Designing a minibinder for a Dictyobacter muconolactone isomerase domain-containing protein

The binder covers a mostly helical surface of this Dictyobacter protein, where glutamines and acidic side chains lie among prolines, leucines and aromatic rings.

Target sequence: MKWMIDITFKEGSQAELGQLVQQERQHVAEGKAQGLIDGLYISAPDVARPQVWIIVNGDTEEQVRQYLSTFPMFPYMTPTIIKLV

Starting binder, 93 residues: SIVDELNRLFDELARLVADPDATDEEKRAVQEKFERAFRAAGFPATLRGSRLTINIGGLTYILDYKYIVNPEQLAAQREYIIRAVRKALRAAQ

Modelled complex:
């Protein structure tokens, strides 16, 4: 079962996010290799509101939320989770 | 109880995550304790490198110290895992 996760980031977290970019990229690469992440898309740098979209595989919303909590940037995320068909 | 033991292990891991001098070896030792605790309670669990994968109620959960960067993140993972364990124990009554 697939889930779309729309992610925005908490106001004023840019410095913390910058420190975490490499760990986050490595975590995403591992998730893709293991089939946990189907895709990840990032808004263009010139848009007014930076946003990330992730498609993940999982059986329940709670499992998907737990997986999201394993991301280094998780403390700064405001996620919205949508079940897909 | 398994929940009491898991809470003690989460406390230990949180202390290591908060300690800038904590080593990967120290964190891995705690994850080995998690692996044994989960298995002893009947939950399949496998530690590979830094990643502990646990089956709770037929669902897969992940606890990976390589990517735990602060106590707030770990507290969220703890809440989800403990809730899943309590639910699974209630279902097996």
């Amino acid at each position: 079962m697939k889930w779309m996760i729309d992610i925005t980031f908490k106001e004023g977290s840019q410095a913390e996010l910058g420190q975490l970019v490499q760990q986050e990229r490595q975590h995403v690469a591992e998730g893709k290799a293991q089939g946990l992440i189907d895709g990840l898309y990032i808004s263009a740098p010139d848009v007014a509101r930076p946003q990330v979209w992730i498609i993940v595989n999982g059986d329940t919303e709670e499992q998907v939320r737990q997986y999201l909590s394993t991301f280094p940037m998780f403390p700064y995320m405001t996620p919205t989770i949508i079940k897909l068909v | 109880s398994i929940v009491d033991e898991l809470n003690r292990l989460f406390d230990e891991l949180a202390r290591l995550v908060a300690d800038p001098d904590a080593t990967d070896e120290e964190k891995r030792a705690v994850q080995e304790k998690f692996e044994r605790a989960f298995r002893a309670a009947g939950f399949p669990a496998t530690l590979r490198g830094s990643r502990l994968t646990i089956n709770i109620g037929g669902l897969t959960y992940i606890l990976d110290y390589k990517y735990i960067v602060n106590p707030e993140q770990l507290a969220a993972q703890r809440e989800y895992i403990i809730r899943a364990v309590r639910k699974a124990l209630r279902a097996a009554q």

All structures are predictions, and effects on binding are computed from their interfaces rather than measured. Each design modifies the incumbent, the best design so far. Target residues are marked as such; all others belong to the binder.

1. Problem: What does alanine in place of Leu59, on strand 3, do? Solution: Predicted binding is stronger, and this design becomes the incumbent. Alanine gives up target Asp59 but still touches target Gln63, while Tyr61 now meets that glutamine and Ile81 reaches target Gln66. A smaller side chain may let the surfaces settle closer.

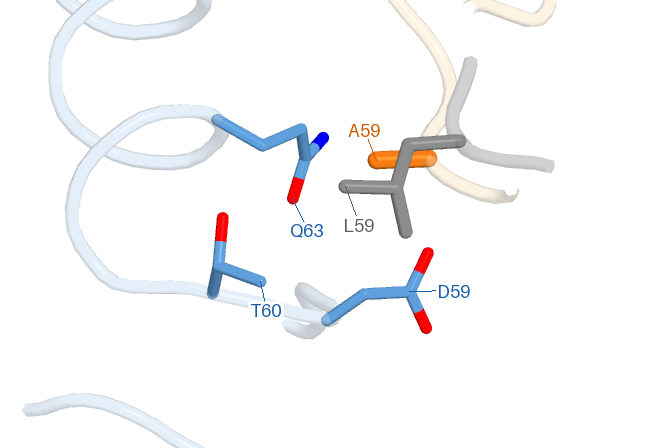
Alanine (orange) in place of Leu59 (gray), beside target Asp59, Thr60 and Gln63 (blue). Here and below, any dashes link polar atoms that lie close in one sampled model; the discussion ignores those that don't recur across predictions.

2. Problem: How does tyrosine in place of Ile62, on strand 3, fare? Solution: It brings a predicted gain and is kept. The backbone hydrogen bond to target Gln66 and packing against target Tyr67 persist, while the longer side chain trades target Thr70 for target Leu36. Ala59 and the Thr60 backbone also engage target Asp59, suggesting a better-seated strand.

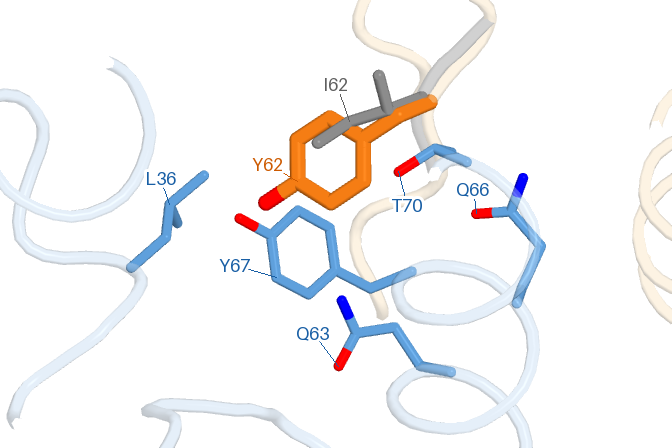
Tyrosine in place of Ile62, near target Leu36, Gln66, Tyr67 and Thr70.

3. Problem: What about arginine in place of Glu35, on helix 2? Solution: Predicted binding is essentially unchanged, and the incumbent stays. Neither side chain makes lasting contact with the target, which probably explains why reversing the charge matters little.

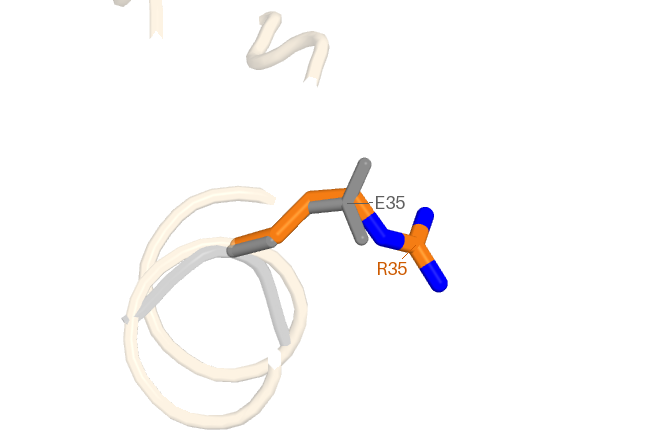
Arginine in place of Glu35, with no target residue nearby.

4. Problem: What follows from leucine in place of Ala59 and phenylalanine in place of Tyr80, on helix 3? Solution: The pair gives a large predicted loss. Phenylalanine lacks the hydroxyl but keeps tyrosine's packing partners. Leucine exchanges target Gln63 for target Thr60, and the binder's Thr60, Tyr61 and Ile81 lose contacts. Crowding at position 59 is plausible, but this design cannot apportion the blame.

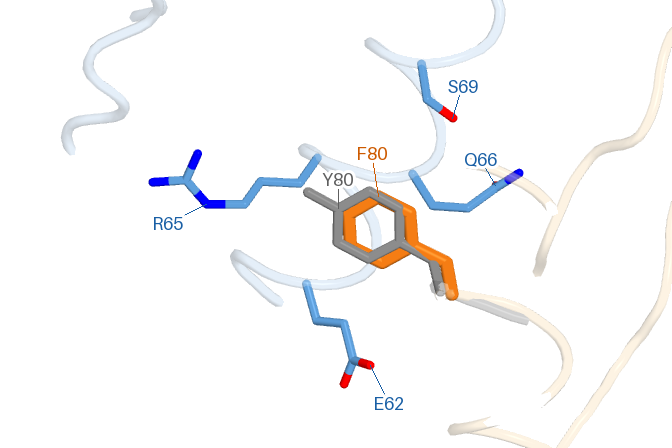
Phenylalanine in place of Tyr80, beside target Glu62, Arg65, Gln66 and Ser69.

5. Problem: How does strand 3 respond to serine in place of Thr60 and asparagine in place of Asp64? Solution: This design outperforms the incumbent in silico and succeeds it. Serine preserves the backbone hydrogen bonds to target Asp59 and Gln63. Asparagine has no persistent partner, but removes a negative charge near target Glu30. Reduced repulsion is a likely contributor, though neither replacement is tested alone.

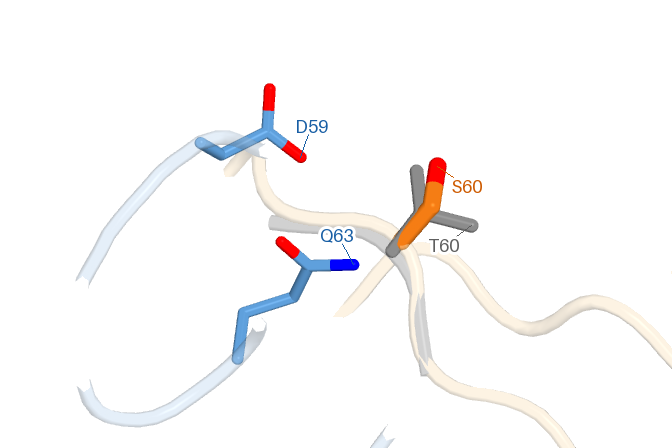
Serine in place of Thr60, beside target Asp59 and Gln63.

6. Problem: What comes of phenylalanine in place of Tyr62 and glutamate in place of Tyr67, a loop residue? Solution: Predicted binding is much weaker. Phenylalanine retains the contacts at position 62. The Tyr67 ring lies against target Gln26, His27, Glu30 and Pro72, whereas glutamate holds only the histidine and brings like charge near target Glu30. That makes glutamate the likelier cause.

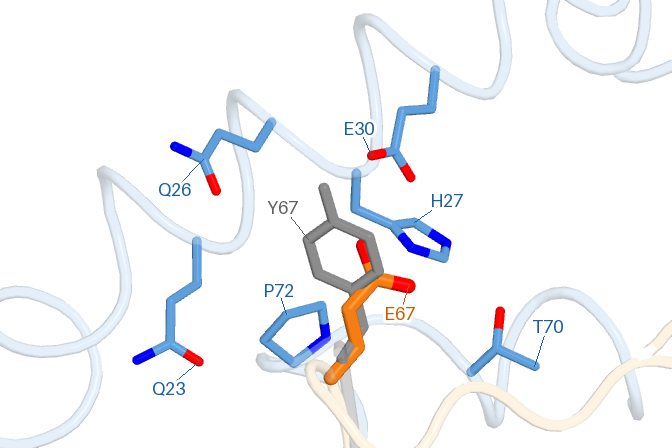
Glutamate in place of Tyr67, near target Gln26, His27, Glu30 and Pro72.

7. Problem: What does glutamate in place of Tyr61, on strand 3, do? Solution: It is predicted to impair binding severely. Tyrosine rests on target Gln63 and Gln66, but glutamate touches only the latter. The broad ring probably covers these glutamines better, and an acid may be unwelcome near target Glu62.

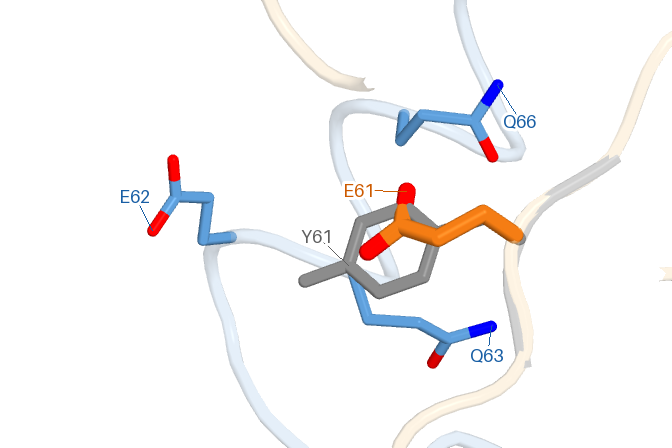
Glutamate in place of Tyr61, beside target Glu62, Gln63 and Gln66.

8. Problem: How does lysine in place of Tyr67 fare? Solution: The design is expected to be a far weaker binder. Lysine forms a salt bridge with target Glu30 but abandons the packing on target Gln26, His27 and Pro72. Complementary charge apparently cannot make up for the ring.

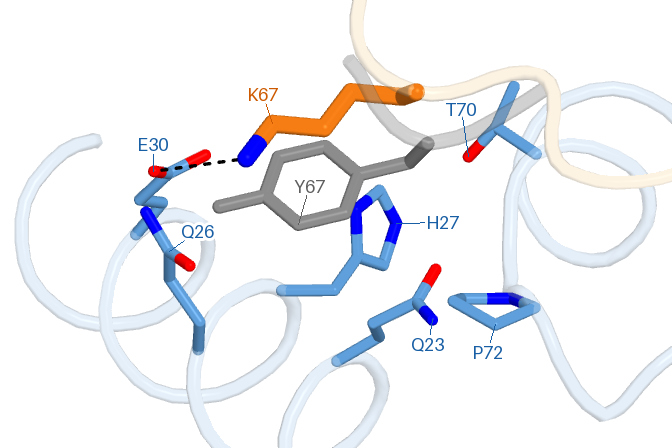
Lysine in place of Tyr67, near target Gln26, His27, Glu30 and Pro72.

9. Problem: What about asparagine in place of Gln73, on helix 3? Solution: A large predicted loss follows. Glutamine hydrogen-bonds to the backbone of target Ser69, Thr70 and Phe71. Asparagine, one carbon shorter, touches target Pro75 but misses the threonine, and strand 3 loses hold of target Asp59. The amide's reach seems to matter.

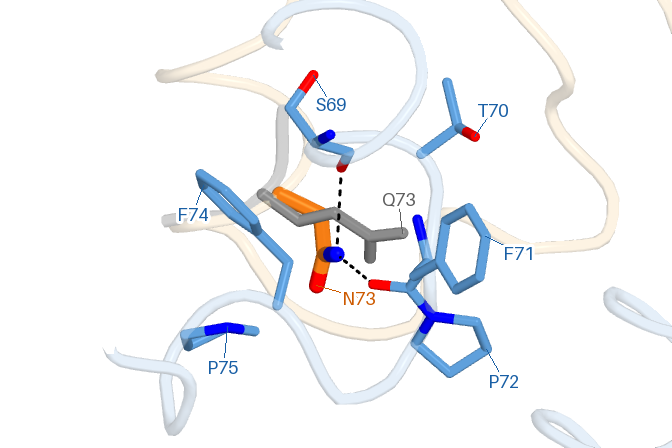
Asparagine in place of Gln73, near target Ser69, Thr70, Phe71 and Pro75.

10. Problem: What happens with threonine in place of Tyr80? Solution: Predicted binding is weaker. Tyrosine spans target Glu62, Arg65 and Gln66, while threonine reaches only the glutamine, which Ile81 no longer touches. A short side chain probably covers too little of this target helix.

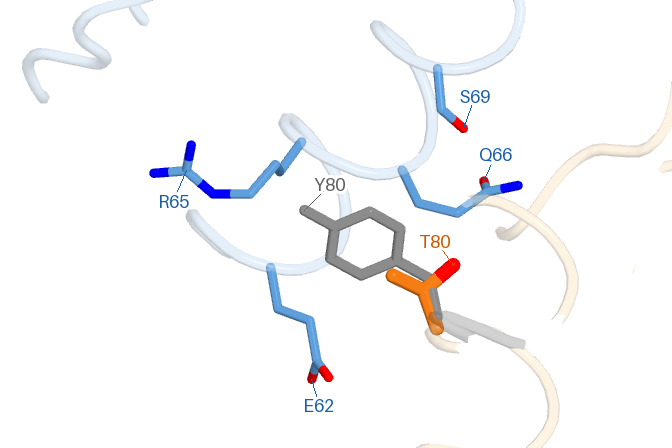
Threonine in place of Tyr80, beside target Glu62, Arg65 and Gln66.

11. Problem: How does aspartate in place of Glu72, on helix 3, fare? Solution: It roughly ties the incumbent in silico and is not kept. The shorter acid loses target Pro75, which Gln73 now touches. The original contact appears dispensable.

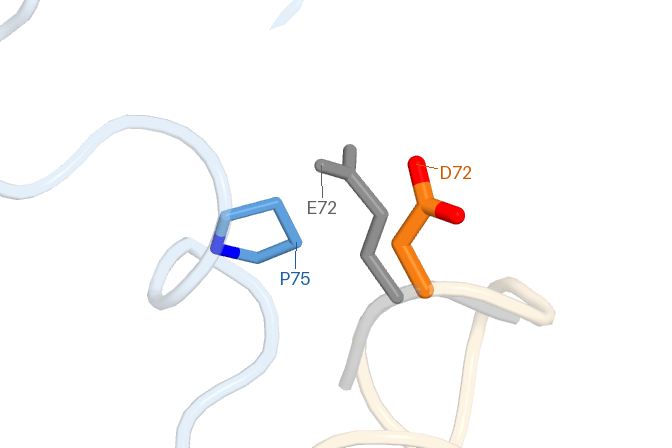
Aspartate in place of Glu72, near target Pro75.

12. Problem: What follows from aspartate in place of Arg51, on strand 2, and glutamate in place of Tyr80? Solution: The design underperforms badly in silico. Its placement on the target is too uncertain to read contacts from. The replacements remove an arginine that hydrogen-bonds to target Gln34 and a ring lying on target Glu62. Added acids may repel this surface, but their separate effects are unknown.

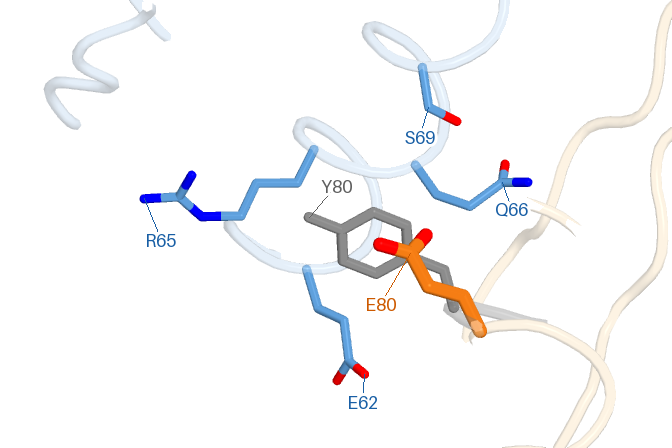
Glutamate in place of Tyr80, with target Glu62, Arg65, Gln66 and Ser69.

13. Problem: What does phenylalanine in place of Tyr67 do? Solution: Predicted binding holds about level, and the incumbent stays. The hydrogen bond to target Glu30 disappears, but the ring keeps all its packing partners. This suggests that the aromatic surface matters more than the hydroxyl.

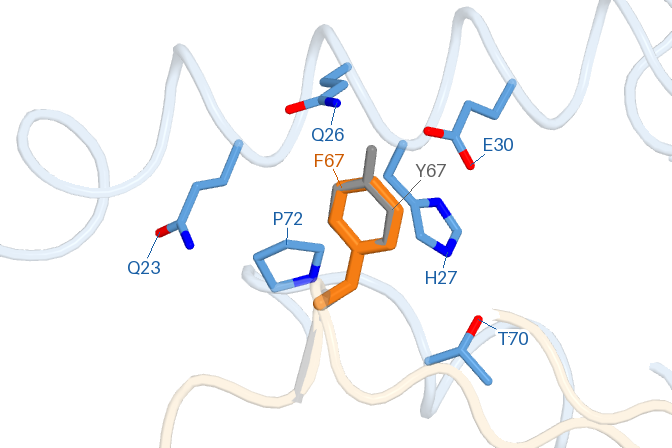
Phenylalanine in place of Tyr67, near target Gln26, His27, Glu30 and Pro72.

14. Problem: What about leucine in place of Gln77, on helix 3? Solution: The predicted loss is large, and no reliable binding arrangement emerges. Glutamine lies against target Ser69 and Thr70 and hydrogen-bonds to that serine's backbone. Leucine's side chain cannot make such a bond, which may explain the result.

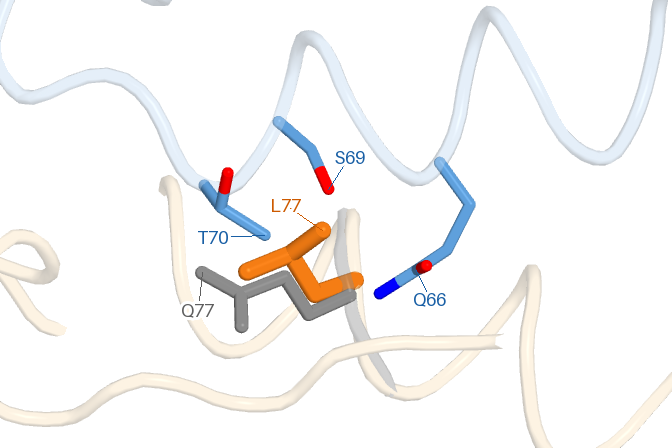
Leucine in place of Gln77, overlaid on the incumbent's pose beside target Gln66, Ser69 and Thr70.

15. Problem: What happens with asparagine in place of Glu72? Solution: No clear change in binding is predicted, so the incumbent remains. Like aspartate, asparagine lets go of target Pro75 while Gln73 picks it up. Neither charge nor length seems important here.

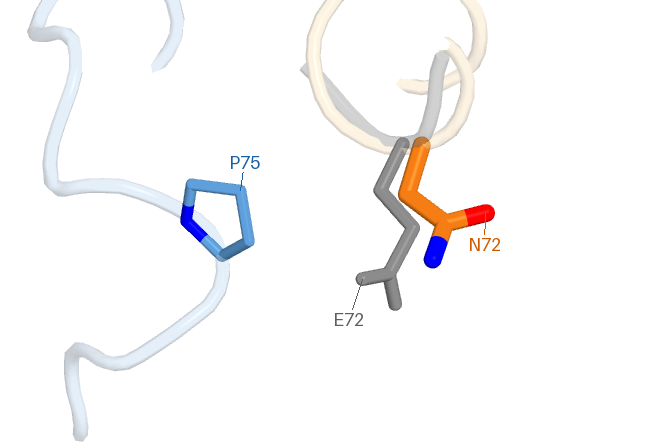
Asparagine in place of Glu72, near target Pro75.

16. Problem: How does leucine in place of Ala59 fare alone? Solution: It is predicted to impair binding. Leucine still touches target Asp59, but the Ser60 backbone loses its bond to that residue, and positions 59 and 61 both lose target Gln63. Extra bulk probably props the strand away.

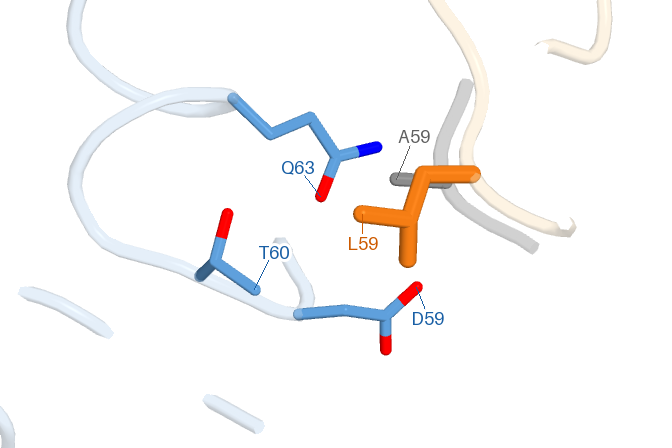
Leucine in place of Ala59, beside target Asp59, Thr60 and Gln63.

17. Problem: What comes of phenylalanine in place of Tyr61 and leucine in place of Tyr67? Solution: A much weaker binder is expected. Phenylalanine still covers target Gln63 and Gln66. Leucine keeps target His27 and Pro72 but misses target Gln26 and Glu30. Hydrophobicity without a flat ring may be insufficient at position 67, although a cost at position 61 cannot be excluded.

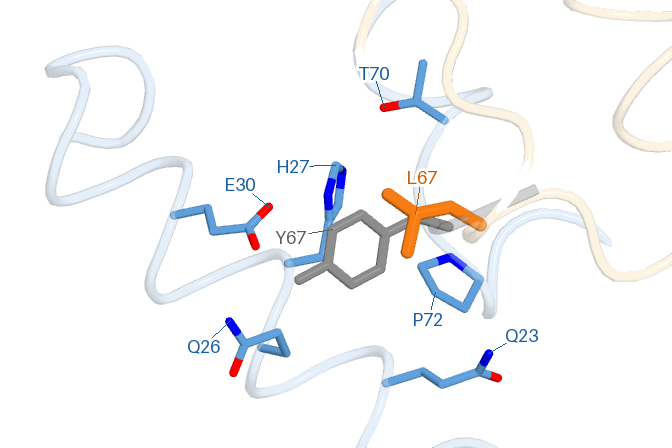
Leucine in place of Tyr67, near target Gln26, His27, Glu30 and Pro72.

18. Problem: How does the loop respond to histidine in place of Lys66 and valine in place of Asn70? Solution: Predicted binding is far weaker. Lysine only grazes target Gln23, as histidine does target Gln26. Valine preserves packing on target Pro75 but loses asparagine's hydrogen bond to the backbone of target Pro72. That bond is a plausible explanation, though neither replacement is isolated.

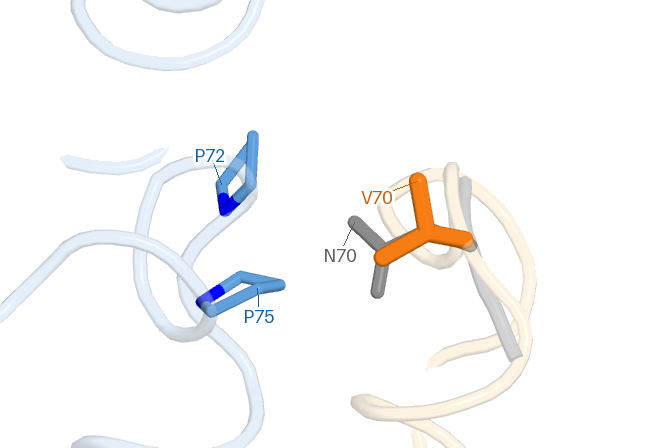
Valine in place of Asn70, beside target Pro72 and Pro75.

19. Problem: What follows from leucine in place of Tyr62 and serine in place of Gln77? Solution: The pair performs about like the incumbent in silico and is not adopted. Leucine keeps the backbone bond to target Gln66 and packing on target Tyr67, exchanging target Leu36 for target Thr70. Serine hydrogen-bonds to target Gln66 and Ser69, perhaps filling glutamine's polar role. Both may be tolerated, or their effects may cancel.

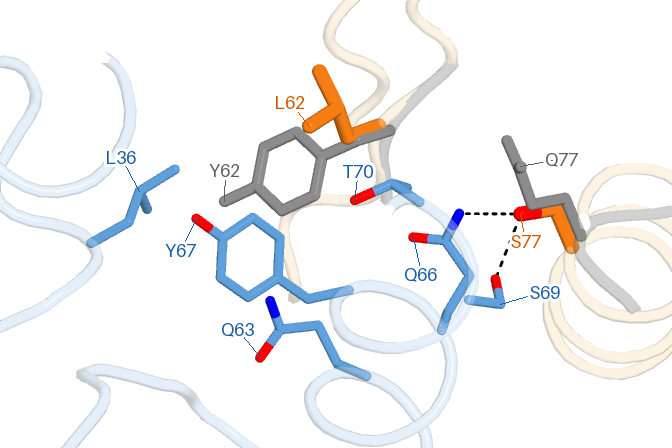
Leucine in place of Tyr62 and serine in place of Gln77, near target Leu36, Gln66, Tyr67, Ser69 and Thr70.

The best overall is design 5, which carries Ala59, Ser60, Tyr62 and Asn64. Its complex is modelled with confidence, and its predicted binding is much stronger than the starting binder's.

Final sequence: SIVDELNRLFDELARLVADPDATDEEKRAVQEKFERAFRAAGFPATLRGSRLTINIGGASYYLNYKYIVNPEQLAAQREYIIRAVRKALRAAQ

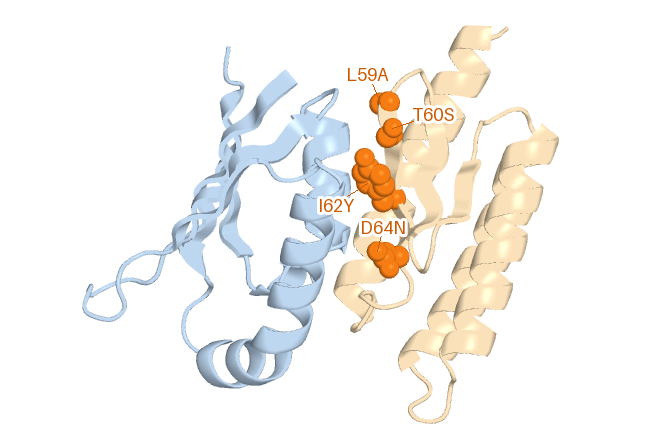
The final complex, with the target pale blue, the binder pale orange and the side chains that differ from the start as orange spheres.

The predictions favor an interface carried by strand 3, the following loop and helix 3. The strand's backbone bonds to target Asp59, Gln63 and Gln66, and it does best with a small residue at 59, a ring at 61 and tyrosine at 62, where leucine also serves alongside Ser77. A neutral residue at 64 probably helps.

In the loop, the predictions favor tyrosine or phenylalanine at 67, against target Gln26, His27, Glu30 and Pro72, and possibly a hydrogen-bonding side chain at 70. On helix 3 they favor glutamine at 73, a polar side chain at 77 and tyrosine at 80. Positions 35 and 72 tolerate the replacements tried.

The computed results argue against bulk at 59, removing the rings at 61, 67 or 80, shortening Gln73, putting leucine at 77, and placing acids near target Glu30 or Glu62.